# Designing a minibinder against an oxidized purine nucleoside triphosphate hydrolase

The target is oxidized purine nucleoside triphosphate hydrolase from Gemmatimonadetes.

Target sequence: MRSRSPAMERPIPESWRPDLHATLLFIVRGGEILLIHKKRGLGAGKLNGAGGKVEPGESTLDAAMREFQEELRARPVTPRKVGEVAFEVLSGMSILIHVFRSDALEGEPVETSEATPRWTPVDDIPYDRMWEDDRHWLPHVIDDRPFEAYARFEGDDMVHCRVVLLPGTERVPWKSR

Starting binder: EKTAKEVAKELLARLRRLLKKTKSSRARKTAENLIKIAERVIKNVDEDSVDRPVDAALDFMDEFADDLE

The predicted pose of the binder on its target:
Amino acid sequence: MRSRSPAMERPIPESWRPDLHATLLFIVRGGEILLIHKKRGLGAGKLNGAGGKVEPGESTLDAAMREFQEELRARPVTPRKVGEVAFEVLSGMSILIHVFRSDALEGEPVETSEATPRWTPVDDIPYDRMWEDDRHWLPHVIDDRPFEAYARFEGDDMVHCRVVLLPGTERVPWKSR
Amino acid sequence: EKTAKEVAKELLARLRRLLKKTKSSRARKTAENLIKIAERVIKNVDEDSVDRPVDAALDFMDEFADDLE
């Protein structure tokens, strides 16, 4: 009998479908990661990555670039997708967050009405000021390792979080959802 | 301070007004989807709760609604 290979259970179920799509884009260089203090929108009042909504007809890469430039007035160089985070709240809202990384930036990030930039040492990230799930997957962005994550919140509590590393191929095929 | 349910109800009212005004097939589909999500939140969230992940998600929905104006 041909043995069925045990596959690692992927954290995002095959049948899971997001209500909405969002992006995050991180610049990682020189032992630092660029974070922002978000002034409006998803994650306002927290330390976060630059990002926002994916508009109808817009690719996730184009959305990540547009939001970064609107928030910080600088342009990521050759960003690439490194992960997905399924963000789910018990009341029945779900967001698929497309996570990008770039190693370089054209221009210097500046404070805008939407965000304040903060270069942060990768070994001193203030996770207590971020969404609770970030400590479980952001290290994989820093290590440039493709990942998939699922985080579920009930009230203010994260009640479930799973993160799985994906095969380290340059063109990881991301599932259409 | 507003509860998550109050925020969701305000968003729902806004979305219903926008749906009445928009003629675009894409914009109507977006508004209808956001309305379904807002209704689900209202149904499932406790009347008196303050729920920061839900509030953040509702703020995110407002950004989509802004594109419909």

Nothing here is measured experimentally; every structure and binding effect is a computed prediction.

## Variant 1: Asp46Pro and Phe64Tyr

The binder's Asp46 sits in a loop with no steady target contact, while Phe64, in helix 3, rests against target Leu20 and Lys53. What do Asp46Pro and Phe64Tyr do to binding?

Result: They weaken predicted binding, so the starting design remains the running best. Tyr64 keeps only target Lys53, and binder Asn44 loses its hydrogen bond to the target's Ser91 backbone. Proline may constrain the loop awkwardly, but the two changes cannot be judged separately.

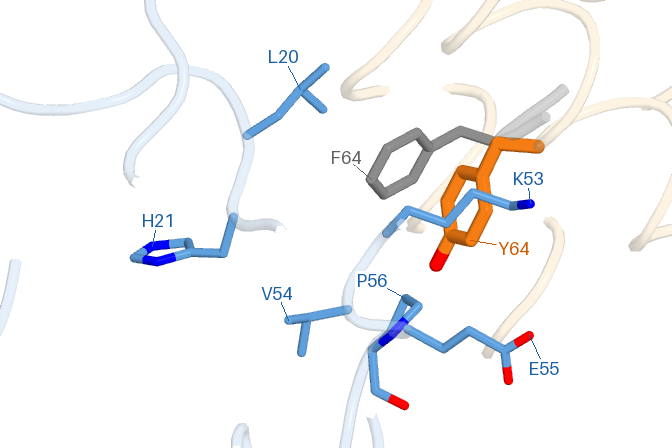
Phe64Tyr near target Leu20 and Lys53, with the old side chain gray, the new one orange and target residues blue. Each close-up shows one of several predicted models, with close polar atoms joined by dashes; the text goes by what most predictions agree on, which may be fewer bonds.

## Variant 2: Arg40Gln, Asn44Gln and Asp67Tyr

In helix 2, binder Arg40 forms a salt bridge with target Asp19, and Asn44 hydrogen-bonds to the target's Ser91 backbone. In helix 3, Asp67 pairs with target Lys53. Do these three changes tend to improve or spoil binding?

Result: They spoil it badly in the prediction and are dropped. The binder cannot be placed reliably, so there are no new contacts to read. Removing two salt bridges at once is a plausible cause.

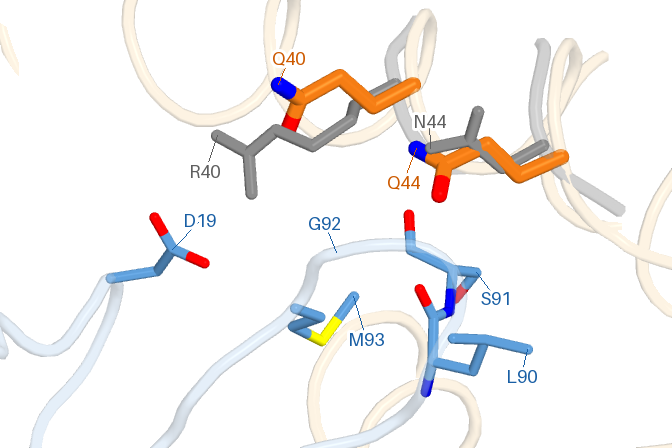
Arg40Gln and Asn44Gln near target Asp19 and Ser91, with the variant laid onto the earlier pose.

## Variant 3: Asn33His, Ile37Leu and Phe64Tyr

In helix 2, binder Asn33 only grazes target Asp19 and Leu20, while Ile37 lies against both and Met93. Phe64 meets target Leu20 and Lys53. Should this variant be considered a downgrade?

Result: No, it is a predicted upgrade and becomes the running best. His33 hydrogen-bonds to the target's Asp19 backbone, and Leu37 keeps target Asp19 and Leu20. Tyr64 retains the ring's packing and adds hydrogen bonds to the backbones of target His21 and Val54. These new bonds probably help, though tyrosine does not make them in variant 1, so its surroundings seem to matter.

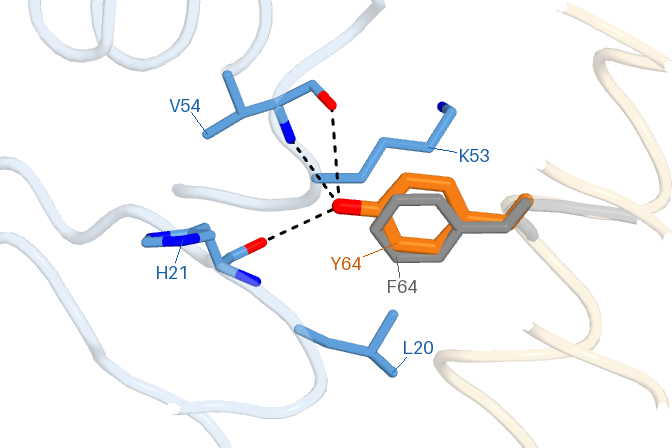
Phe64Tyr among target Leu20, His21, Lys53 and Val54.

## Variant 4: Asp51Ser

Binder Asp51, in the loop before helix 3, touches target Gly155 and lies close to the negative charge of target Asp156. How does Asp51Ser compare with the running best?

Result: It probably outperforms it, and is carried forward. Ser51 hydrogen-bonds to the target's Gly155 backbone, although binder Asn44 loses its hold on target Ser91. The likely benefit of this lone change is that a small, neutral hydrogen-bond donor replaces a repelling charge.

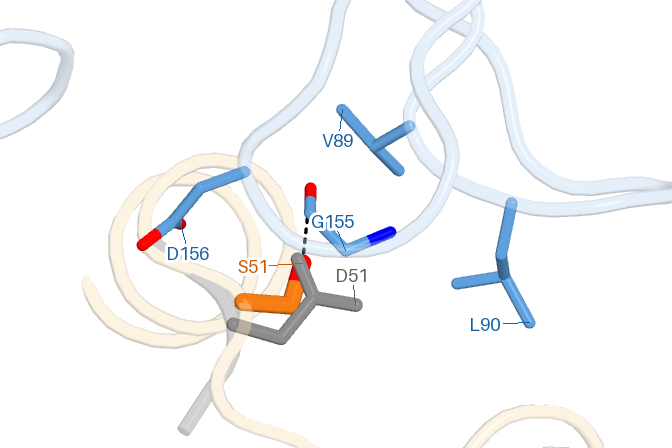
Asp51Ser beside target Gly155 and Asp156.

## Variant 5: Asn44Glu and Ala57Val

Binder Asn44 now just brushes target Leu90 and Ser91, and Ala57, in helix 3, touches target Val89. Would you keep this pair of changes or drop it?

Result: Keep it; predicted binding improves, giving a new running best. Glu44 leans on target Leu90 and hydrogen-bonds to both the backbone and side chain of target Ser91. Val57 reaches target Met93 as well as Val89. Better polar reach and fuller hydrophobic packing may both contribute.

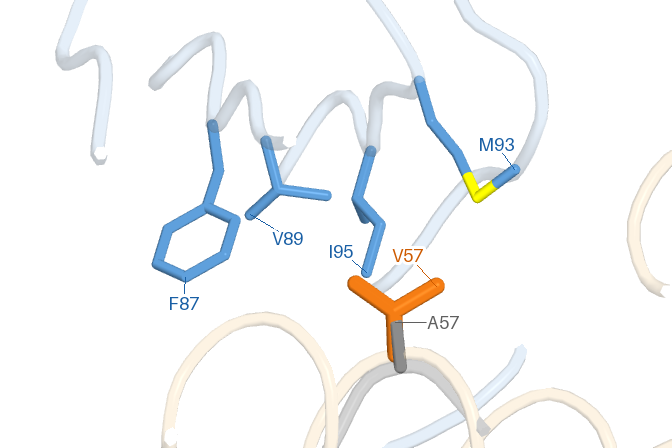
Ala57Val among target Phe87, Val89, Met93 and Ile95.

## Variant 6: His33Tyr, Leu37Ile and Tyr64Phe

Binder His33 bonds to the target's Asp19 backbone, Leu37 covers target Asp19, Leu20 and Met93, and Tyr64 bonds to the backbones of target His21 and Val54. Is the effect of these changes on affinity enhancing, neutral or detrimental?

Result: Strongly detrimental, as modelled, so variant 5 stays. The binder shifts, all three new residues make only glancing contact, and Arg40 loses its salt bridge to target Asp19. Phenylalanine lacks tyrosine's hydroxyl, and losing the hydrogen bonds at both 33 and 64 may let the binder slip.

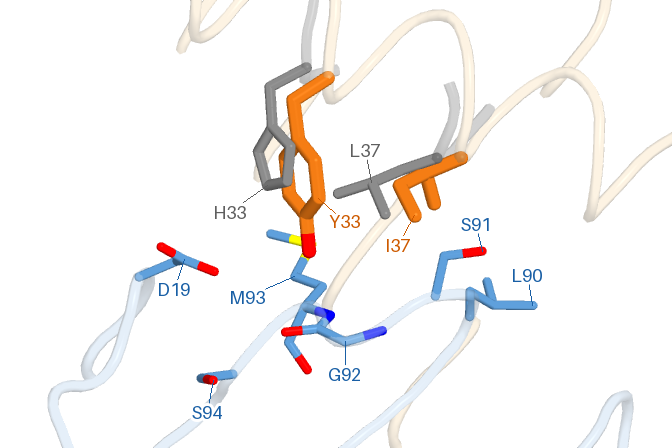
Leu37Ile and His33Tyr near target Asp19, Leu90 and Met93, with the old binder laid onto the new pose.

## Variant 7: Pro53Ser, Val54Asp and Asp55Gln

Early in helix 3, binder Pro53 nestles against target Phe87, Trp131 and Phe153, and Val54 against target Val89 and Leu90. Asp55 has no lasting contact. What do these changes do to binding?

Result: They weaken computed binding and are discarded. Ser53 hydrogen-bonds to target Asp156 but gives up both phenylalanines, Asp54 loses target Val89, and Gln55 remains free. The new bonds apparently cannot repay the cost of putting polar groups on a hydrophobic surface.

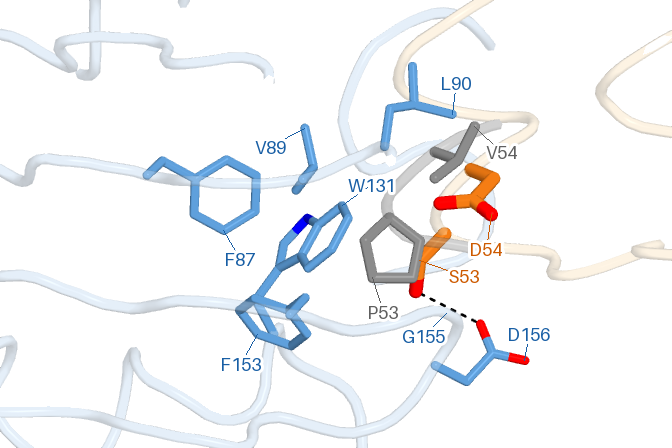
Pro53Ser and Val54Asp near target Phe87, Val89, Leu90, Trp131 and Phe153.

## Variant 8: Phe60Leu

Binder Phe60, midway along helix 3, fits among target Leu20, His21, Ala22, Gly52, Lys53 and Ile95. Does Phe60Leu tend to improve or spoil binding?

Result: It is predicted to spoil it, and variant 5 remains the running best. Leu60 no longer reaches target His21 or Gly52, suggesting that the smaller side chain fills this pocket less completely.

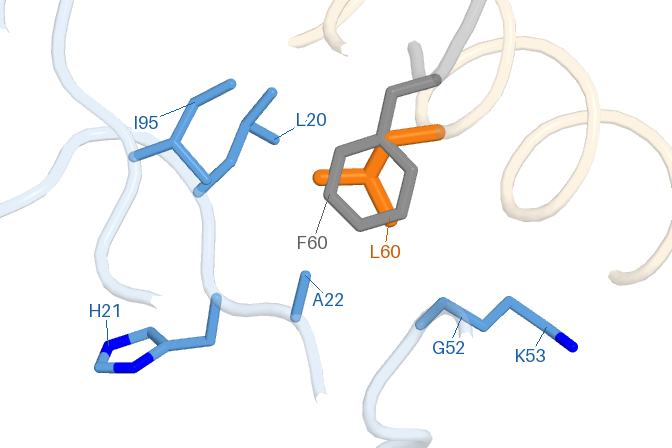
Phe60Leu among target Leu20, His21, Ala22, Gly52, Lys53 and Ile95.

## Variant 9: Asp55Lys, Asp59Ala, Phe60Leu and Glu63Asp

Along the binder's helix 3, Asp55 has no steady partner, Asp59 skims target Gly41 and Leu42, Phe60 occupies its pocket, and Glu63 grazes target Lys53. Is this variant a downgrade from the running best?

Result: No, it is a computed upgrade, and all four changes carry forward. Leu60 makes the same contacts as in variant 8, while Asp63's backbone hydrogen-bonds to target Lys53. Lys55 and Ala59 make little or no contact. Since leucine alone hurts, the other changes presumably compensate, perhaps through that bond or by thinning the helix's crowded negative charges.

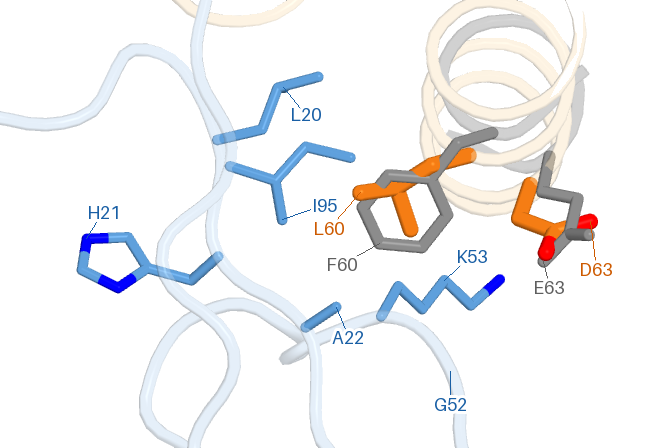
Phe60Leu and Glu63Asp near target Leu20, Ala22, Lys53 and Ile95.

## Variant 10: Glu44Phe, Ala56Val and Tyr64Arg

Binder Glu44 bonds to target Ser91, Ala56 touches target Trp131, and Tyr64 bonds to the backbones of target His21 and Val54. How does this variant measure up to the running best?

Result: It is expected to underperform by a wide margin and is set aside. Val56 still meets target Trp131, but Phe44 and Arg64 hardly engage, and Arg40's salt bridge to target Asp19 disappears. Losing two hydrogen-bonding anchors probably explains much of the drop.

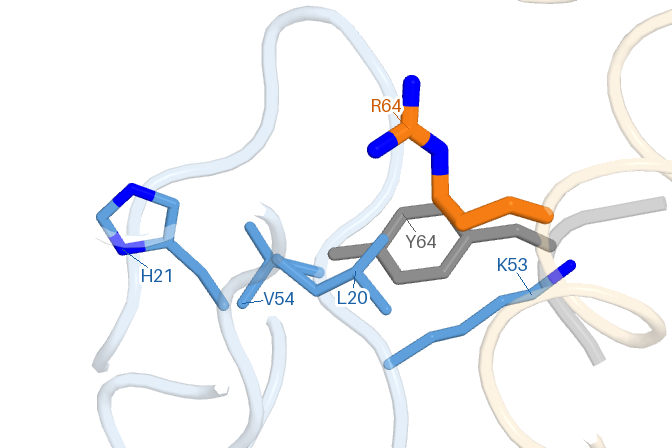
Tyr64Arg near target Leu20, His21, Lys53 and Val54.

## Variant 11: Lys55Ile, Ala56Ile and Tyr64Ile

Binder Lys55 has no steady contact, Ala56 rests on target Trp131, and Tyr64 both packs and hydrogen-bonds around target Leu20, His21, Lys53 and Val54. Would you keep three isoleucines here?

Result: Drop them; predicted binding suffers. Ile55 stays free and Ile56 adds target Leu42, but Ile64 retains only target Lys53. Shorter and without a hydroxyl, isoleucine seems unable to do tyrosine's job.

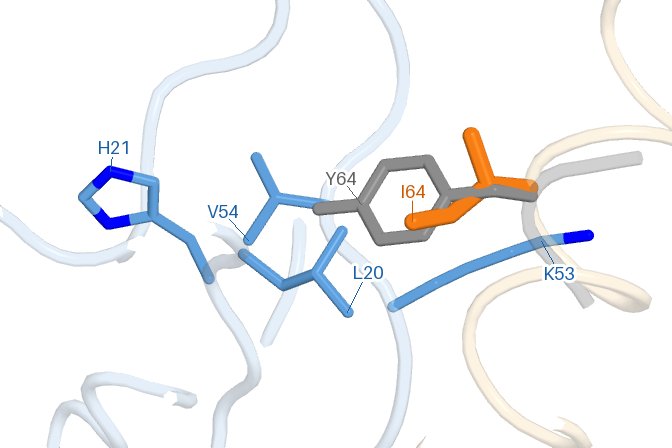
Tyr64Ile near target Leu20, His21, Lys53 and Val54.

## Variant 12: Arg40His and Leu60Val

Binder Arg40 pairs with target Asp19 and lies on Met93, while Leu60 contacts target Leu20, Ala22, Lys53 and Ile95. Are these changes enhancing, neutral or detrimental?

Result: Severely detrimental to predicted affinity, so variant 9 stays. His40 bonds to the target's Ser91 backbone but loses the salt bridge, and Val60 reaches only target Ile95. Both side chains may simply be too short.

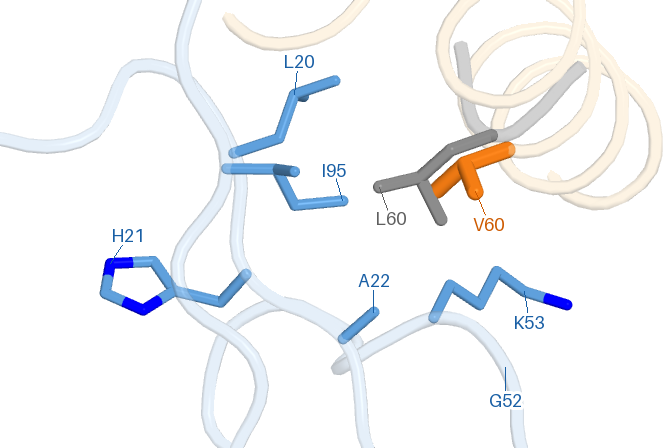
Leu60Val near target Leu20, Ala22, Lys53 and Ile95.

## Variant 13: Glu44Leu, Arg52His and Met61Leu

Binder Glu44 bonds to target Ser91, and Met61, in helix 3, grazes target Leu20. Arg52 touches target Trp131, bonds through its backbone to target Asp156, and sits near the like-charged target Lys46. What do these changes do to binding?

Result: They greatly weaken modelled binding and are rejected. His52 keeps arginine's contacts and Leu61 settles against target Leu20, but Leu44 cannot bond to target Ser91. Binder Val54 and Val57 also lose target Val89. These losses likely outweigh any relief of charge repulsion.

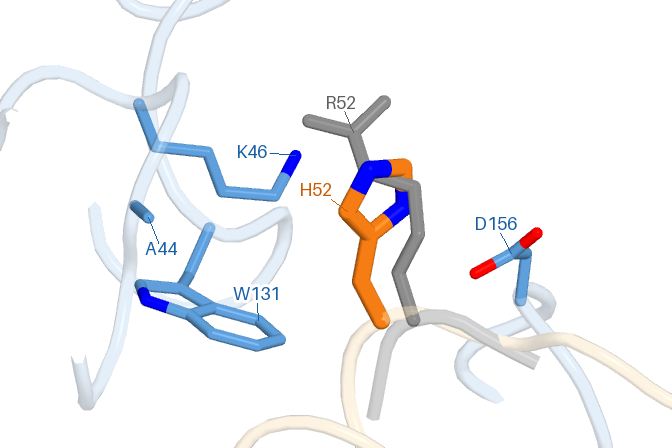
Arg52His near target Lys46, Trp131 and Asp156.

## Variant 14: Pro53Leu

Binder Pro53 is cradled by target Phe87, Trp131, Phe153 and Asp156. Does Pro53Leu tend to improve or spoil binding?

Result: It spoils predicted binding severely, so proline stays. Leu53 finds no steady contact, and Ser51 loses its bond to target Gly155. Hydrophobicity alone is apparently insufficient: proline's compact ring probably suits both the aromatic pocket and the start of the helix.

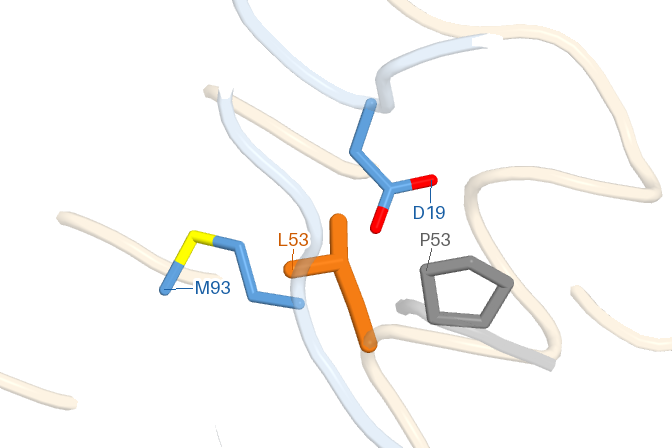
Pro53Leu with target Asp19 and Met93, the old binder laid onto the new pose.

## Variant 15: Met61Leu

Binder Met61 makes only slight contact with target Leu20. Should Met61Leu alone be considered a downgrade?

Result: Yes, a predicted downgrade, so methionine stays. Leu61 sits more firmly on target Leu20, and binder Asp63 gains a salt bridge with target Lys53, though it also nears a like charge, target Glu67. The contacts do not clearly explain the decline.

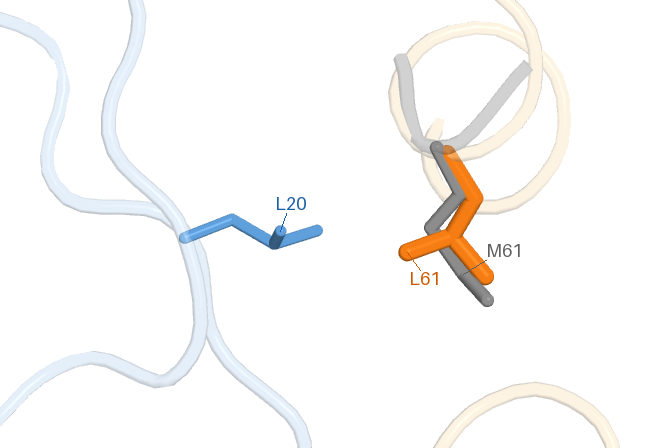
Met61Leu beside target Leu20.

## Variant 16: Arg52Lys, Val54Met and Val57Ile

Binder Arg52 meets target Trp131 and Asp156, Val54 meets target Val89 and Leu90, and Val57 meets target Phe87, Val89, Met93 and Ile95. How do these changes compare with the running best?

Result: They probably underperform it and are not kept. Lys52 preserves both contacts and Met54 adds target Met93, but Ile57 loses target Phe87, and Glu44 loses its bond to the target's Ser91 backbone. Extra bulk may disturb an already snug fit.

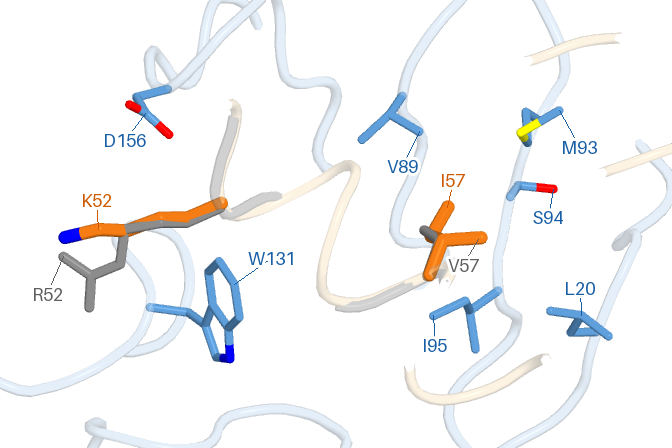
Val57Ile and Arg52Lys near target Val89, Met93, Ile95, Trp131 and Asp156.

## Variant 17: Val54Tyr, Asp63Trp and Asp67Gln

Binder Val54 lies against target Val89 and Leu90. Asp63 and Asp67 both hold target Lys53, by a backbone hydrogen bond and a salt bridge respectively. Would you keep this variant or drop it?

Result: Drop it; computed binding suffers greatly. Tyr54 adds a bond to the target's Gly155 backbone, but Trp63 and Gln67 scarcely reach the target. Releasing target Lys53 likely costs more than tyrosine gains.

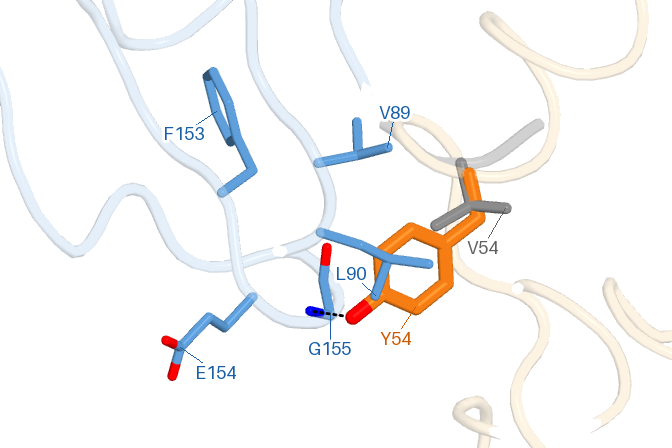
Val54Tyr near target Val89, Leu90 and Gly155.

## The overall best design

Variant 9, which builds on variants 3, 4 and 5, is the overall best. It is predicted to bind far better than the start, with a confidently modelled interface.

Final binder: EKTAKEVAKELLARLRRLLKKTKSSRARKTAEHLIKLAERVIKEVDEDSVSRPVKAVLALMDDYADDLE

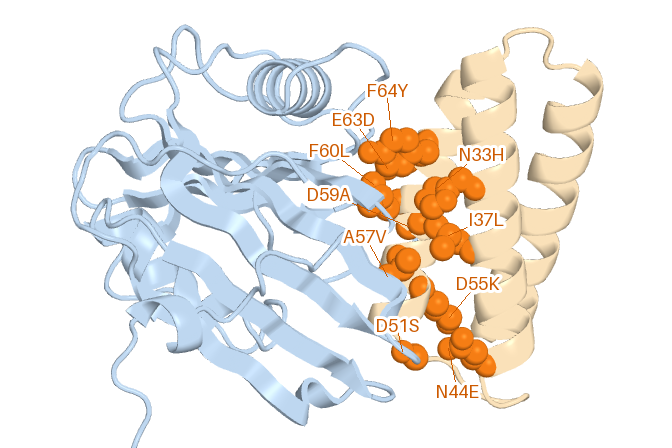
The final complex, with the target pale blue, the binder pale orange and side chains that differ from the start as orange spheres.

## What this target wants

The predictions favor a hydrophobic core of closely fitted binder side chains: Pro53 against target Phe87, Trp131 and Phe153; valines at 54 and 57 around target Val89; and Leu37 on target Leu20 and Met93. Position 60 wants at least leucine's size, and phenylalanine does better in the only direct comparison.

Around that core, they favor polar anchors. Binder His33 and Arg40 hold target Asp19, Glu44 holds target Ser91, and neutral Ser51 holds target Gly155. Binder Tyr64 bonds to the target backbone, while Asp63 and Asp67 engage target Lys53. Most of these are tested only in combination, so their individual worth is uncertain.

The predictions argue against an acid at binder position 51, replacing Pro53, leucine at 61, polar or bulkier residues in the valine patch, and trading hydrogen bonds or salt bridges for hydrophobic bulk.